# Tuning a nanobody against a BrnT family toxin

The target, a BrnT family toxin from Sphaerochaeta: MYTWDPEKSKKNKKKHGFSFEDIADVFDDPNLLDWADWEHSTLEETRYQCIGRHGIYLVIMIAYTDRNGVIRIISAREASPREKKAYYEYEEKRR

The starting nanobody: QVQLQESGGGLVQAGGSLRLSCAASGNIFSRRTMGWYRQAPGKEREFVAAINRNGIAAYADSVKGRFTISRDNAKNTVYLQMNSLKPEDTAVYYCASGLRAYWGQGTQVTVSS

Here is the predicted structure of the unmutated complex.
Amino acid sequence: MYTWDPEKSKKNKKKHGFSFEDIADVFDDPNLLDWADWEHSTLEETRYQCIGRHGIYLVIMIAYTDRNGVIRIISAREASPREKKAYYEYEEKRR
Amino acid sequence: QVQLQESGGGLVQAGGSLRLSCAASGNIFSRRTMGWYRQAPGKEREFVAAINRNGIAAYADSVKGRFTISRDNAKNTVYLQMNSLKPEDTAVYYCASGLRAYWGQGTQVTVSS
């Protein structure tokens, strides 16, 4: 289950070329890498970041919160070269 | 603040085994991607193993078949089972959250011949 601010999704599409709806399938990537984002977390709510694939060619970084399995997408962008390298290395070294 | 605390290091003879543990002090930390890295004196920190939230593990070629990463989400703990240890495995081992985003303080592993 995914939620988001519709205005942020619209801005994301204008800025990066995809809406949150377009890339929500990133959370279905079995090789998803994720972690807590302490810089943007509050005492009341932890924020997370993840890196995963959208389709064959895109690797997407998503900022989100997770409340009992309900994912709220905050922002999404193409992963940086360093982030992509880390994702591809993990993918290559899987058992 | 969320802290990662490694334990289980020590001195062991070549061919022996050790099990490292990493306990997260935060309440949801260990359910995400976790990893182990190591650093020998005078060398750069290198990747050892990682496990994502789906339980898919990745390993450096130098440890495949000898080391096993696992997790216990109920205990917020990740483990590294190290078998068939070699002197070359001597290093400080660090637990990490994500792709090196946060590090523990490290635990020393020394493998004698």
């Amino acid at each position: 289950m995914y939620t988001w601010d519709p205005e942020k999704s619209k801005k994301n599409k204008k800025k990066h070329g995809f809406s949150f709806e377009d890339i929500a399938d990133v959370f279905d990537d079995p090789n998803l890498l994720d972690w807590a984002d302490w810089e943007h977390s509050t005492l009341e709510e932890t924020r997370y970041q993840c890196i995963g694939r959208h389709g064959i060619y895109l690797v997407i970084m998503i900022a989100y919160t997770d409340r009992n399995g309900v994912i709220r997408i905050i922002s999404a962008r193409e992963a940086s070269p360093r982030e992509k390298k880390a994702y591809y290395e993990y993918e290559e070294k899987r058992r | 603040q969320v802290q990662l605390q490694e334990s289980g290091g020590g001195l062991v003879q070549a061919g022996g085994s050790l099990r490292l543990s990493c306990a997260a002090s935060g309440n949801i930390f260990s359910r995400r991607t976790m990893g182990w890295y190591r650093q020998a004196p005078g060398k750069e920190r290198e990747f050892v193993a990682a496990i994502n939230r789906n339980g898919i593990a990745a390993y450096a070629d130098s440890v495949k078949g000898r080391f096993t990463i696992s997790r216990d989400n109920a205990k917020n703990t990740v483990y590294l089972q190290m078998n068939s240890l070699k002197p070359e495995d001597t290093a400080v081992y660090y637990c990490a959250s994500g792709l090196r985003a946060y590090w523990g303080q490290g635990t020393q592993v020394t493998v004698s011949s």

The site centres on the target's Leu33 to Ala36 strand, which offers backbone hydrogen bonds, hydrophobic side chains and the acidic Asp34. The binder's CDR1 loop also reaches target Tyr48 and Asp66. CDR2 meets the target's Pro30 loop and its Tyr90 to Arg95 tail, while CDR3 lies against target Trp35 and Trp38.

Numbering is sequential along each chain, not by an antibody scheme. All structures and effects on binding here are computed, not measured.

## 1. Arginine 53 to tyrosine, glycine 98 to phenylalanine

Q: For predicted binding, is this design an upgrade or a downgrade?

A: A large downgrade. Binder Arg53 rests against target Leu32 and forms a salt bridge with Asp34, whereas tyrosine finds no lasting partner. In CDR3, Phe98 adds packing against target Leu33 and Trp35. The lost charge pair, the added bulk or both could be responsible.

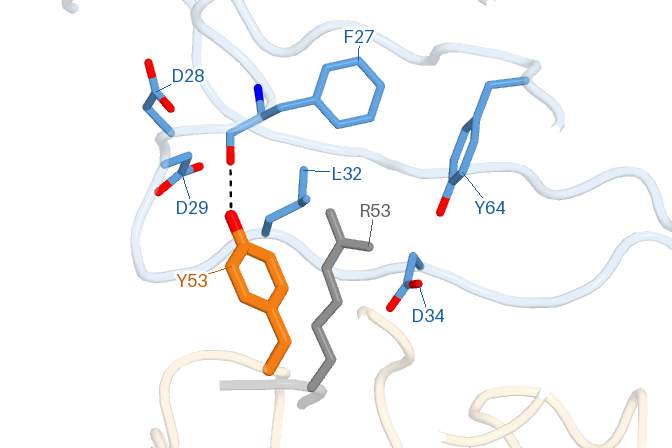
Arginine 53 to tyrosine, with the old side chain gray, the new one orange and target residues, including Leu32, Asp34 and Tyr64, blue. Throughout, dashed lines are the polar contacts of just the one model drawn; the discussion ignores those that don't recur across predictions.

## 2. Asparagine 54 to serine, leucine 99 to phenylalanine

Q: Do these swaps leave modelled binding better or worse?

A: Far worse. Binder Asn54 hydrogen-bonds to the backbone of target Pro30, which the shorter serine only grazes. Binder Leu99 nestles among target Leu33, Trp35 and Ala86, but phenylalanine keeps only Leu33, suggesting that a flat ring fits this patch poorly.

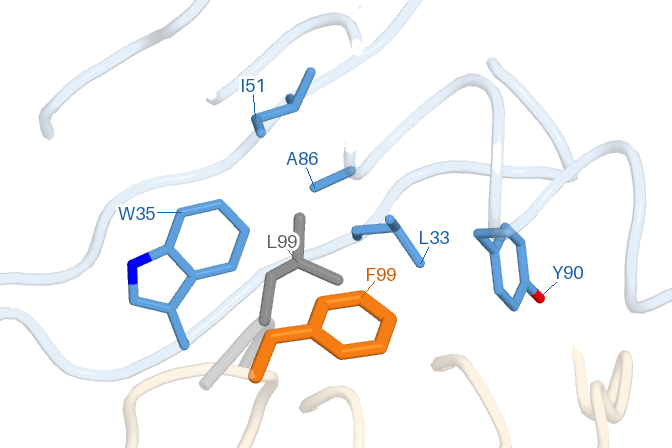
Leucine 99 to phenylalanine, with target Leu33, Trp35 and Ala86.

## 3. Isoleucine 28 to threonine, arginine 32 to tyrosine

Q: What's the likely effect of these CDR1 swaps?

A: Likely a loss in binding. Binder position 32 trades salt bridges with target Asp34 and Asp66 for packing against Trp35 and Ala36, although binder Arg31 takes over the Asp66 pairing. Neither residue at position 28 holds a stable contact, so contacts cannot explain any part it plays.

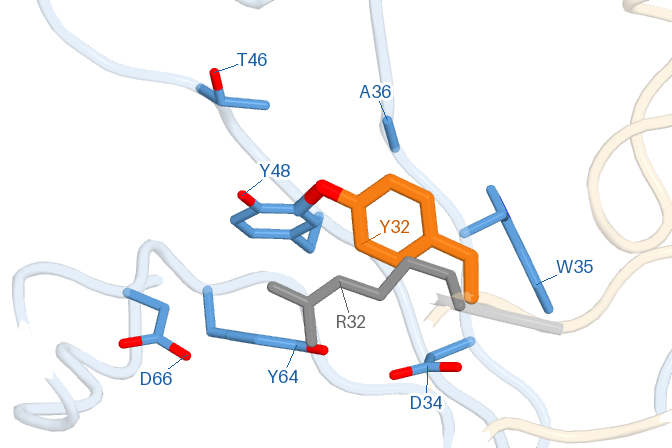
Arginine 32 to tyrosine, with target Asp34, Trp35, Ala36, Tyr48 and Asp66.

## 4. Arginine 32 to tyrosine, alanine 57 to proline

Q: Does this pair improve predicted binding, or is it a liability?

A: Neither; it's about neutral, and the starting design stays. This time binder Tyr32 keeps arginine's packing against target Asp34 and Tyr48 and hydrogen-bonds to Asp66. Proline, which has no amide hydrogen, loses alanine's backbone bond to target Arg95. Evidently binder Arg32 is replaceable in this setting.

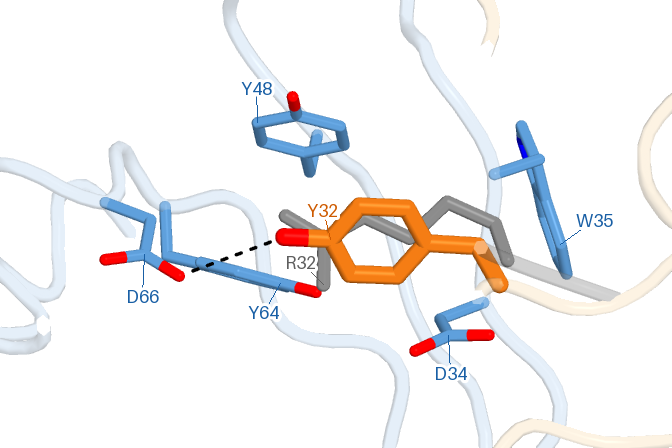
Arginine 32 to tyrosine, with target Asp34, Tyr48 and Asp66.

## 5. Tyrosine 59 to aspartate, serine 97 to glutamate

Q: Do these swaps reduce the binder's computed affinity?

A: No, they raise it. Binder Ser97 only brushes target Trp35, while the longer glutamate lies against it and hydrogen-bonds to the Ala36 backbone. That may explain the gain, since binder Asp59 simply keeps tyrosine's contacts with target Lys93 and Arg95. Elsewhere, binder Arg32 loses its salt bridges and Arg31 pairs with target Asp66. Both swaps carry forward.

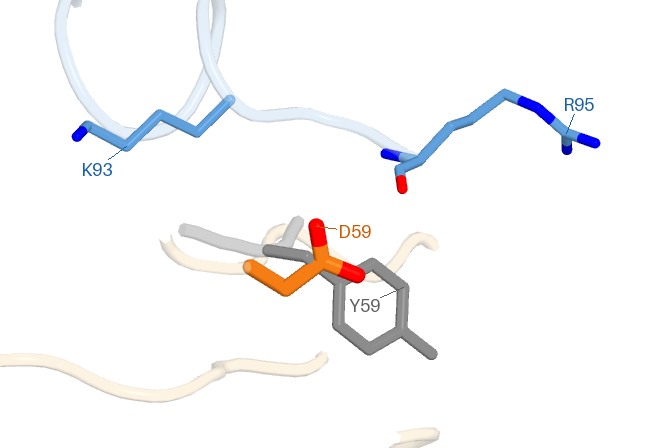
Tyrosine 59 to aspartate, with target Lys93 and Arg95.

## 6. Alanine 57 to aspartate, arginine 100 to aspartate

Q: Does this design lose or gain affinity relative to the best design so far?

A: It is predicted to gain affinity. Binder Arg100 has no regular partner, but aspartate forms a salt bridge with target Arg82. Binder Asp57 preserves the backbone bond to target Arg95. Acidic side chains plausibly suit both arginine neighbours, and both swaps are kept.

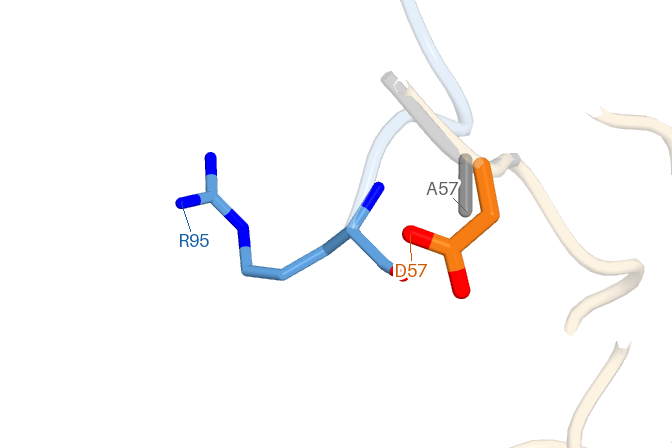
Alanine 57 to aspartate, with target Arg95.

## 7. Asparagine 27 to glutamine, aspartate 59 to glutamate

Q: Is lengthening these side chains an upgrade or a downgrade for modelled binding?

A: Neither; a sideways move, and the swaps are not kept. Binder Glu59 adds a salt bridge with target Arg95, and position 27 goes from glancing contact to a backbone hydrogen bond with target Tyr48. Exposed polar bonds compete with water, which may be why these bring so little.

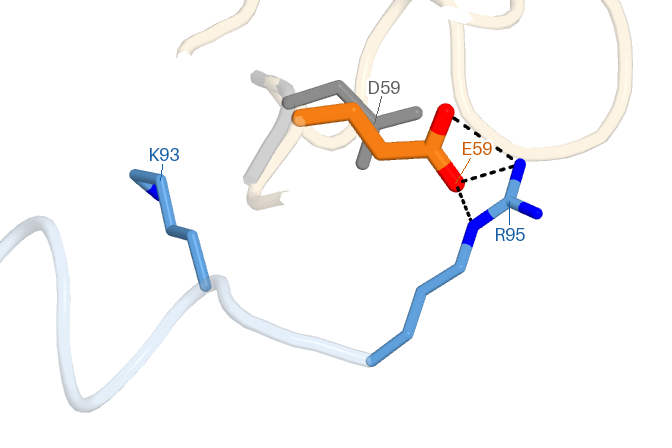
Aspartate 59 to glutamate, with target Lys93 and Arg95.

## 8. Arginine 53 to glutamate, glycine 98 to serine

Q: Is this design expected to bind better or worse than the best design so far?

A: Far worse. The binder can no longer be placed reliably, so its new contacts are unknown. Binder Arg53 pairs with target Asp34 and hydrogen-bonds to Tyr64, and glutamate would probably repel that aspartate. Losing binder Gly98 may also contribute.

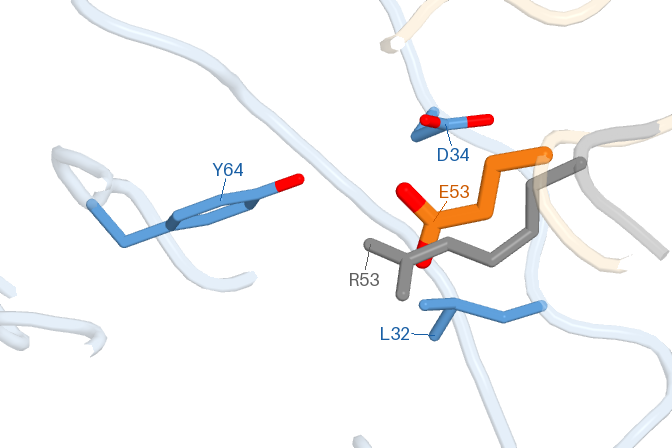
Arginine 53 to glutamate, with target Leu32, Asp34 and Tyr64.

## 9. Asparagine 54 to leucine, glycine 98 to serine

Q: What's the likely effect of this pair?

A: Likely a large loss in binding. Leucine touches target Pro30 but cannot supply asparagine's side-chain hydrogen bond to its backbone. Binder Ser98 meets target Trp35 more closely than glycine does, while binder Arg31 loses a hydrogen bond to target Tyr64, hinting at a wider shift.

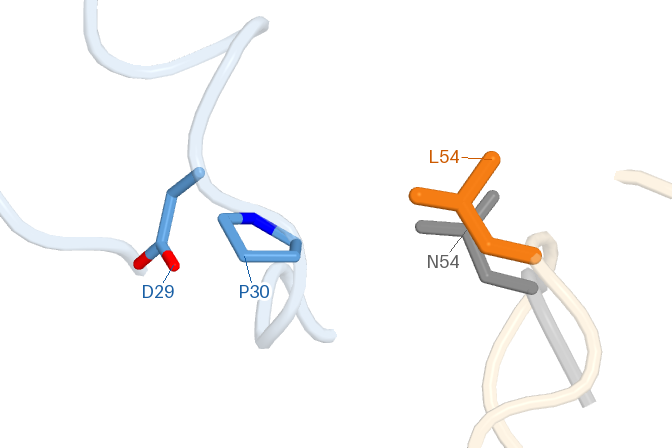
Asparagine 54 to leucine, with target Asp29 and Pro30.

## 10. Arginine 32 to phenylalanine, alanine 58 to glycine

Q: Do these swaps improve computed binding, or are they a liability?

A: They're a serious liability. Binder position 32 moves from target Trp38 to Trp35, Ala36 and Tyr48. Without its methyl group, position 58 hardly reaches target Tyr90 and Lys93, and binder Ala50 and Phe47 lose their packing there too. Since another aromatic at 32 is tolerated in design 4, glycine is the likelier cause.

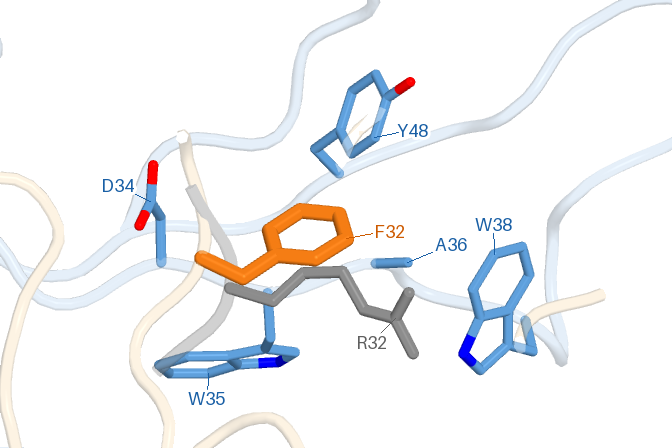
Arginine 32 to phenylalanine, with target Trp35, Ala36, Trp38 and Tyr48.

## 11. Glycine 26 to tryptophan, asparagine 52 to isoleucine

Q: Does this pair reduce predicted affinity?

A: Yes, sharply, and no trustworthy arrangement of the complex emerges. Binder Asn52 hydrogen-bonds to target Tyr90 and the backbones of Pro30 and Leu32, a network that isoleucine's side chain cannot reproduce. Tryptophan also adds bulk where binder Gly26 skims target Trp38. Either swap could be disruptive.

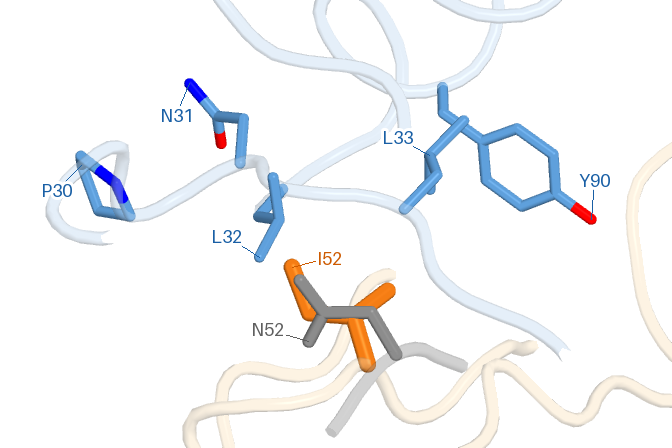
Asparagine 52 to isoleucine, with target Pro30, Leu32 and Tyr90.

## 12. Aspartate 59 to tyrosine, tyrosine 102 to tryptophan

Q: Does this design lose or gain modelled affinity?

A: It gains affinity. Restored binder Tyr59 keeps the backbone bond to target Lys93 and adds packing against Arg95. Binder Trp102 still leans on target Trp38, but its hydrogen bond moves from that residue's backbone to Ala36. Binder Ala101 also settles against target Trp35. Closer packing at either spot may help, and both swaps carry forward.

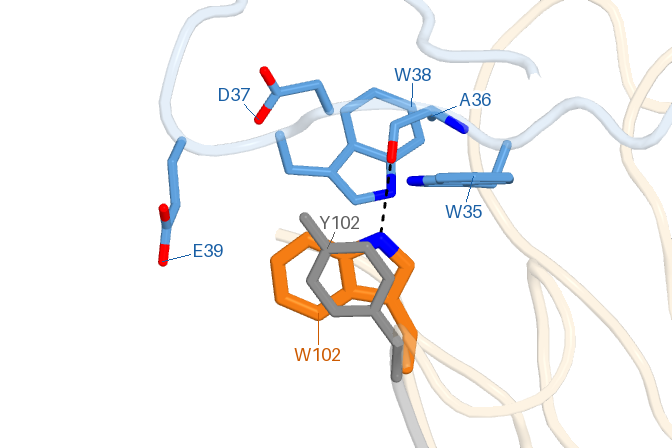
Tyrosine 102 to tryptophan, with target Trp35, Ala36 and Trp38.

## 13. Tyrosine 59 to aspartate, glycine 98 to leucine

Q: For expected binding, is this an upgrade or a downgrade?

A: A steep downgrade. Binder Asp59 replaces packing against target Arg95 with a salt bridge. Leu98 reaches target Leu33, which glycine does not, but binder Thr33 and Leu99 lose their hold on it, and Asp100 parts from target Arg82. The new leucine may be displacing its neighbours.

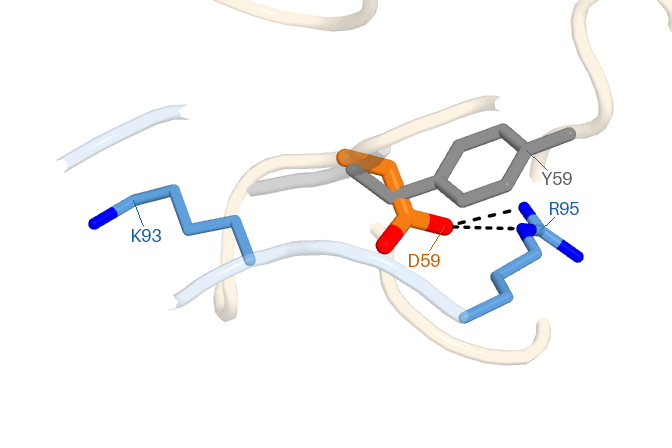
Tyrosine 59 to aspartate, with target Lys93 and Arg95.

## 14. Isoleucine 28 to threonine, aspartate 57 to proline

Q: Do these swaps leave predicted binding better or worse?

A: Much worse. Binder Ile28 now contacts target Tyr48 and Asp66; threonine keeps only Tyr48, adding a hydrogen bond. Proline gives up aspartate's backbone bond, packing and salt bridge with target Arg95. Proline is tolerated in design 4, so either aspartate is more costly to lose than alanine, or threonine does the damage.

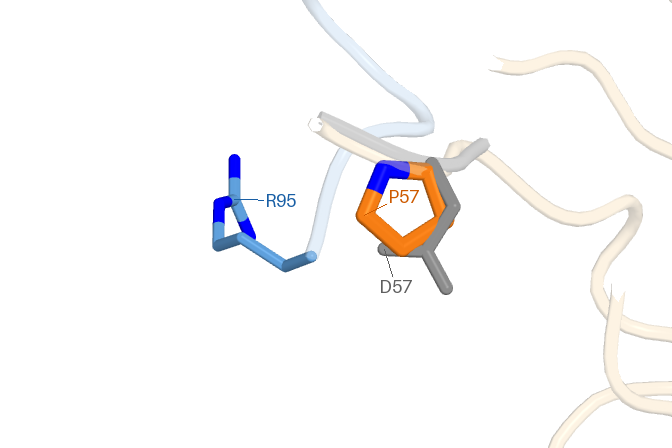
Aspartate 57 to proline, with target Arg95.

## 15. Glycine 26 to asparagine, tyrosine 59 to aspartate

Q: What's the likely effect of these swaps?

A: Likely a large loss in binding. Binder position 59 stops packing against target Arg95, and position 26 loses its faint touch on target Trp38. Binder Arg31 also lets go of target Tyr48 and Tyr64, so glycine may permit a CDR1 shape that asparagine disturbs.

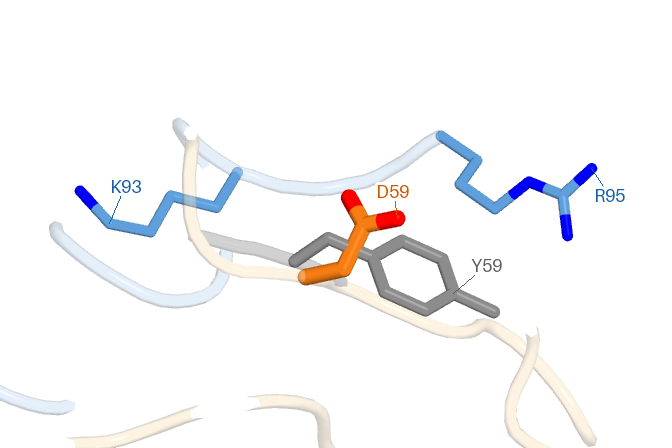
Tyrosine 59 to aspartate, with target Lys93 and Arg95.

## 16. Alanine 58 to isoleucine, tyrosine 59 to phenylalanine

Q: Does this pair improve modelled binding, or is it a liability?

A: It's a major liability. Binder Ile58 keeps alanine's partners and adds target Glu89, but Phe59 loses the backbone bond to target Lys93 and the packing against Arg95. Binder Asn52 and Ile56 lose their hydrogen bonds to target Tyr90. The larger residue at 58 may wedge the surfaces apart.

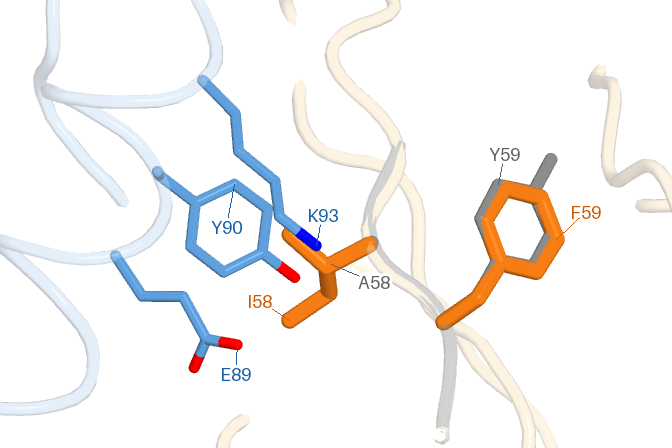
Alanine 58 to isoleucine and tyrosine 59 to phenylalanine, with the old binder overlaid on the new pose beside target Glu89, Tyr90 and Lys93.

## What this target wants

The best design overall is design 12: QVQLQESGGGLVQAGGSLRLSCAASGNIFSRRTMGWYRQAPGKEREFVAAINRNGIDAYADSVKGRFTISRDNAKNTVYLQMNSLKPEDTAVYYCAEGLDAWWGQGTQVTVSS

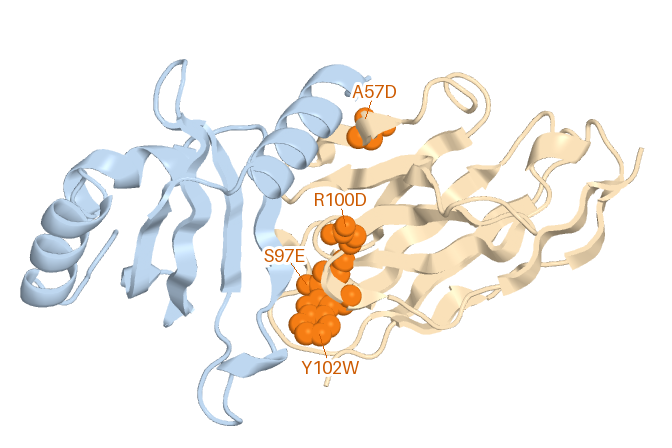
The whole final complex, with the target pale blue, the binder pale orange and side chains that differ from the start as orange spheres.

This binder carries alanine 57 to aspartate, serine 97 to glutamate, arginine 100 to aspartate and tyrosine 102 to tryptophan, and is predicted to bind far better than the start. Because the swaps come in pairs, individual roles remain inferences.

In CDR2, the predictions favor hydrogen-bonding Asn52 and Asn54 against the target's Pro30 loop, and positive Arg53 opposite target Asp34. Along the target's tail, they favor acidic Asp57, small Ala58 and Tyr59, with backbone bonds to target Lys93 and Arg95 intact.

In CDR3, they favor Glu97 and aromatic Trp102 reaching the target's Ala36 backbone, aliphatic Leu99 against target Leu33, and acidic Asp100 facing target Arg82. In CDR1, the favored design pairs Thr33 with the backbone of target Asp34 and sets Ile28 and Arg31 against target Tyr48 and Asp66.

The predictions argue against replacing binder Gly26 or Gly98, putting threonine at 28, resizing Ala58 or disturbing positions 52 to 54. Every design that does so fares worse, even when it adds contacts.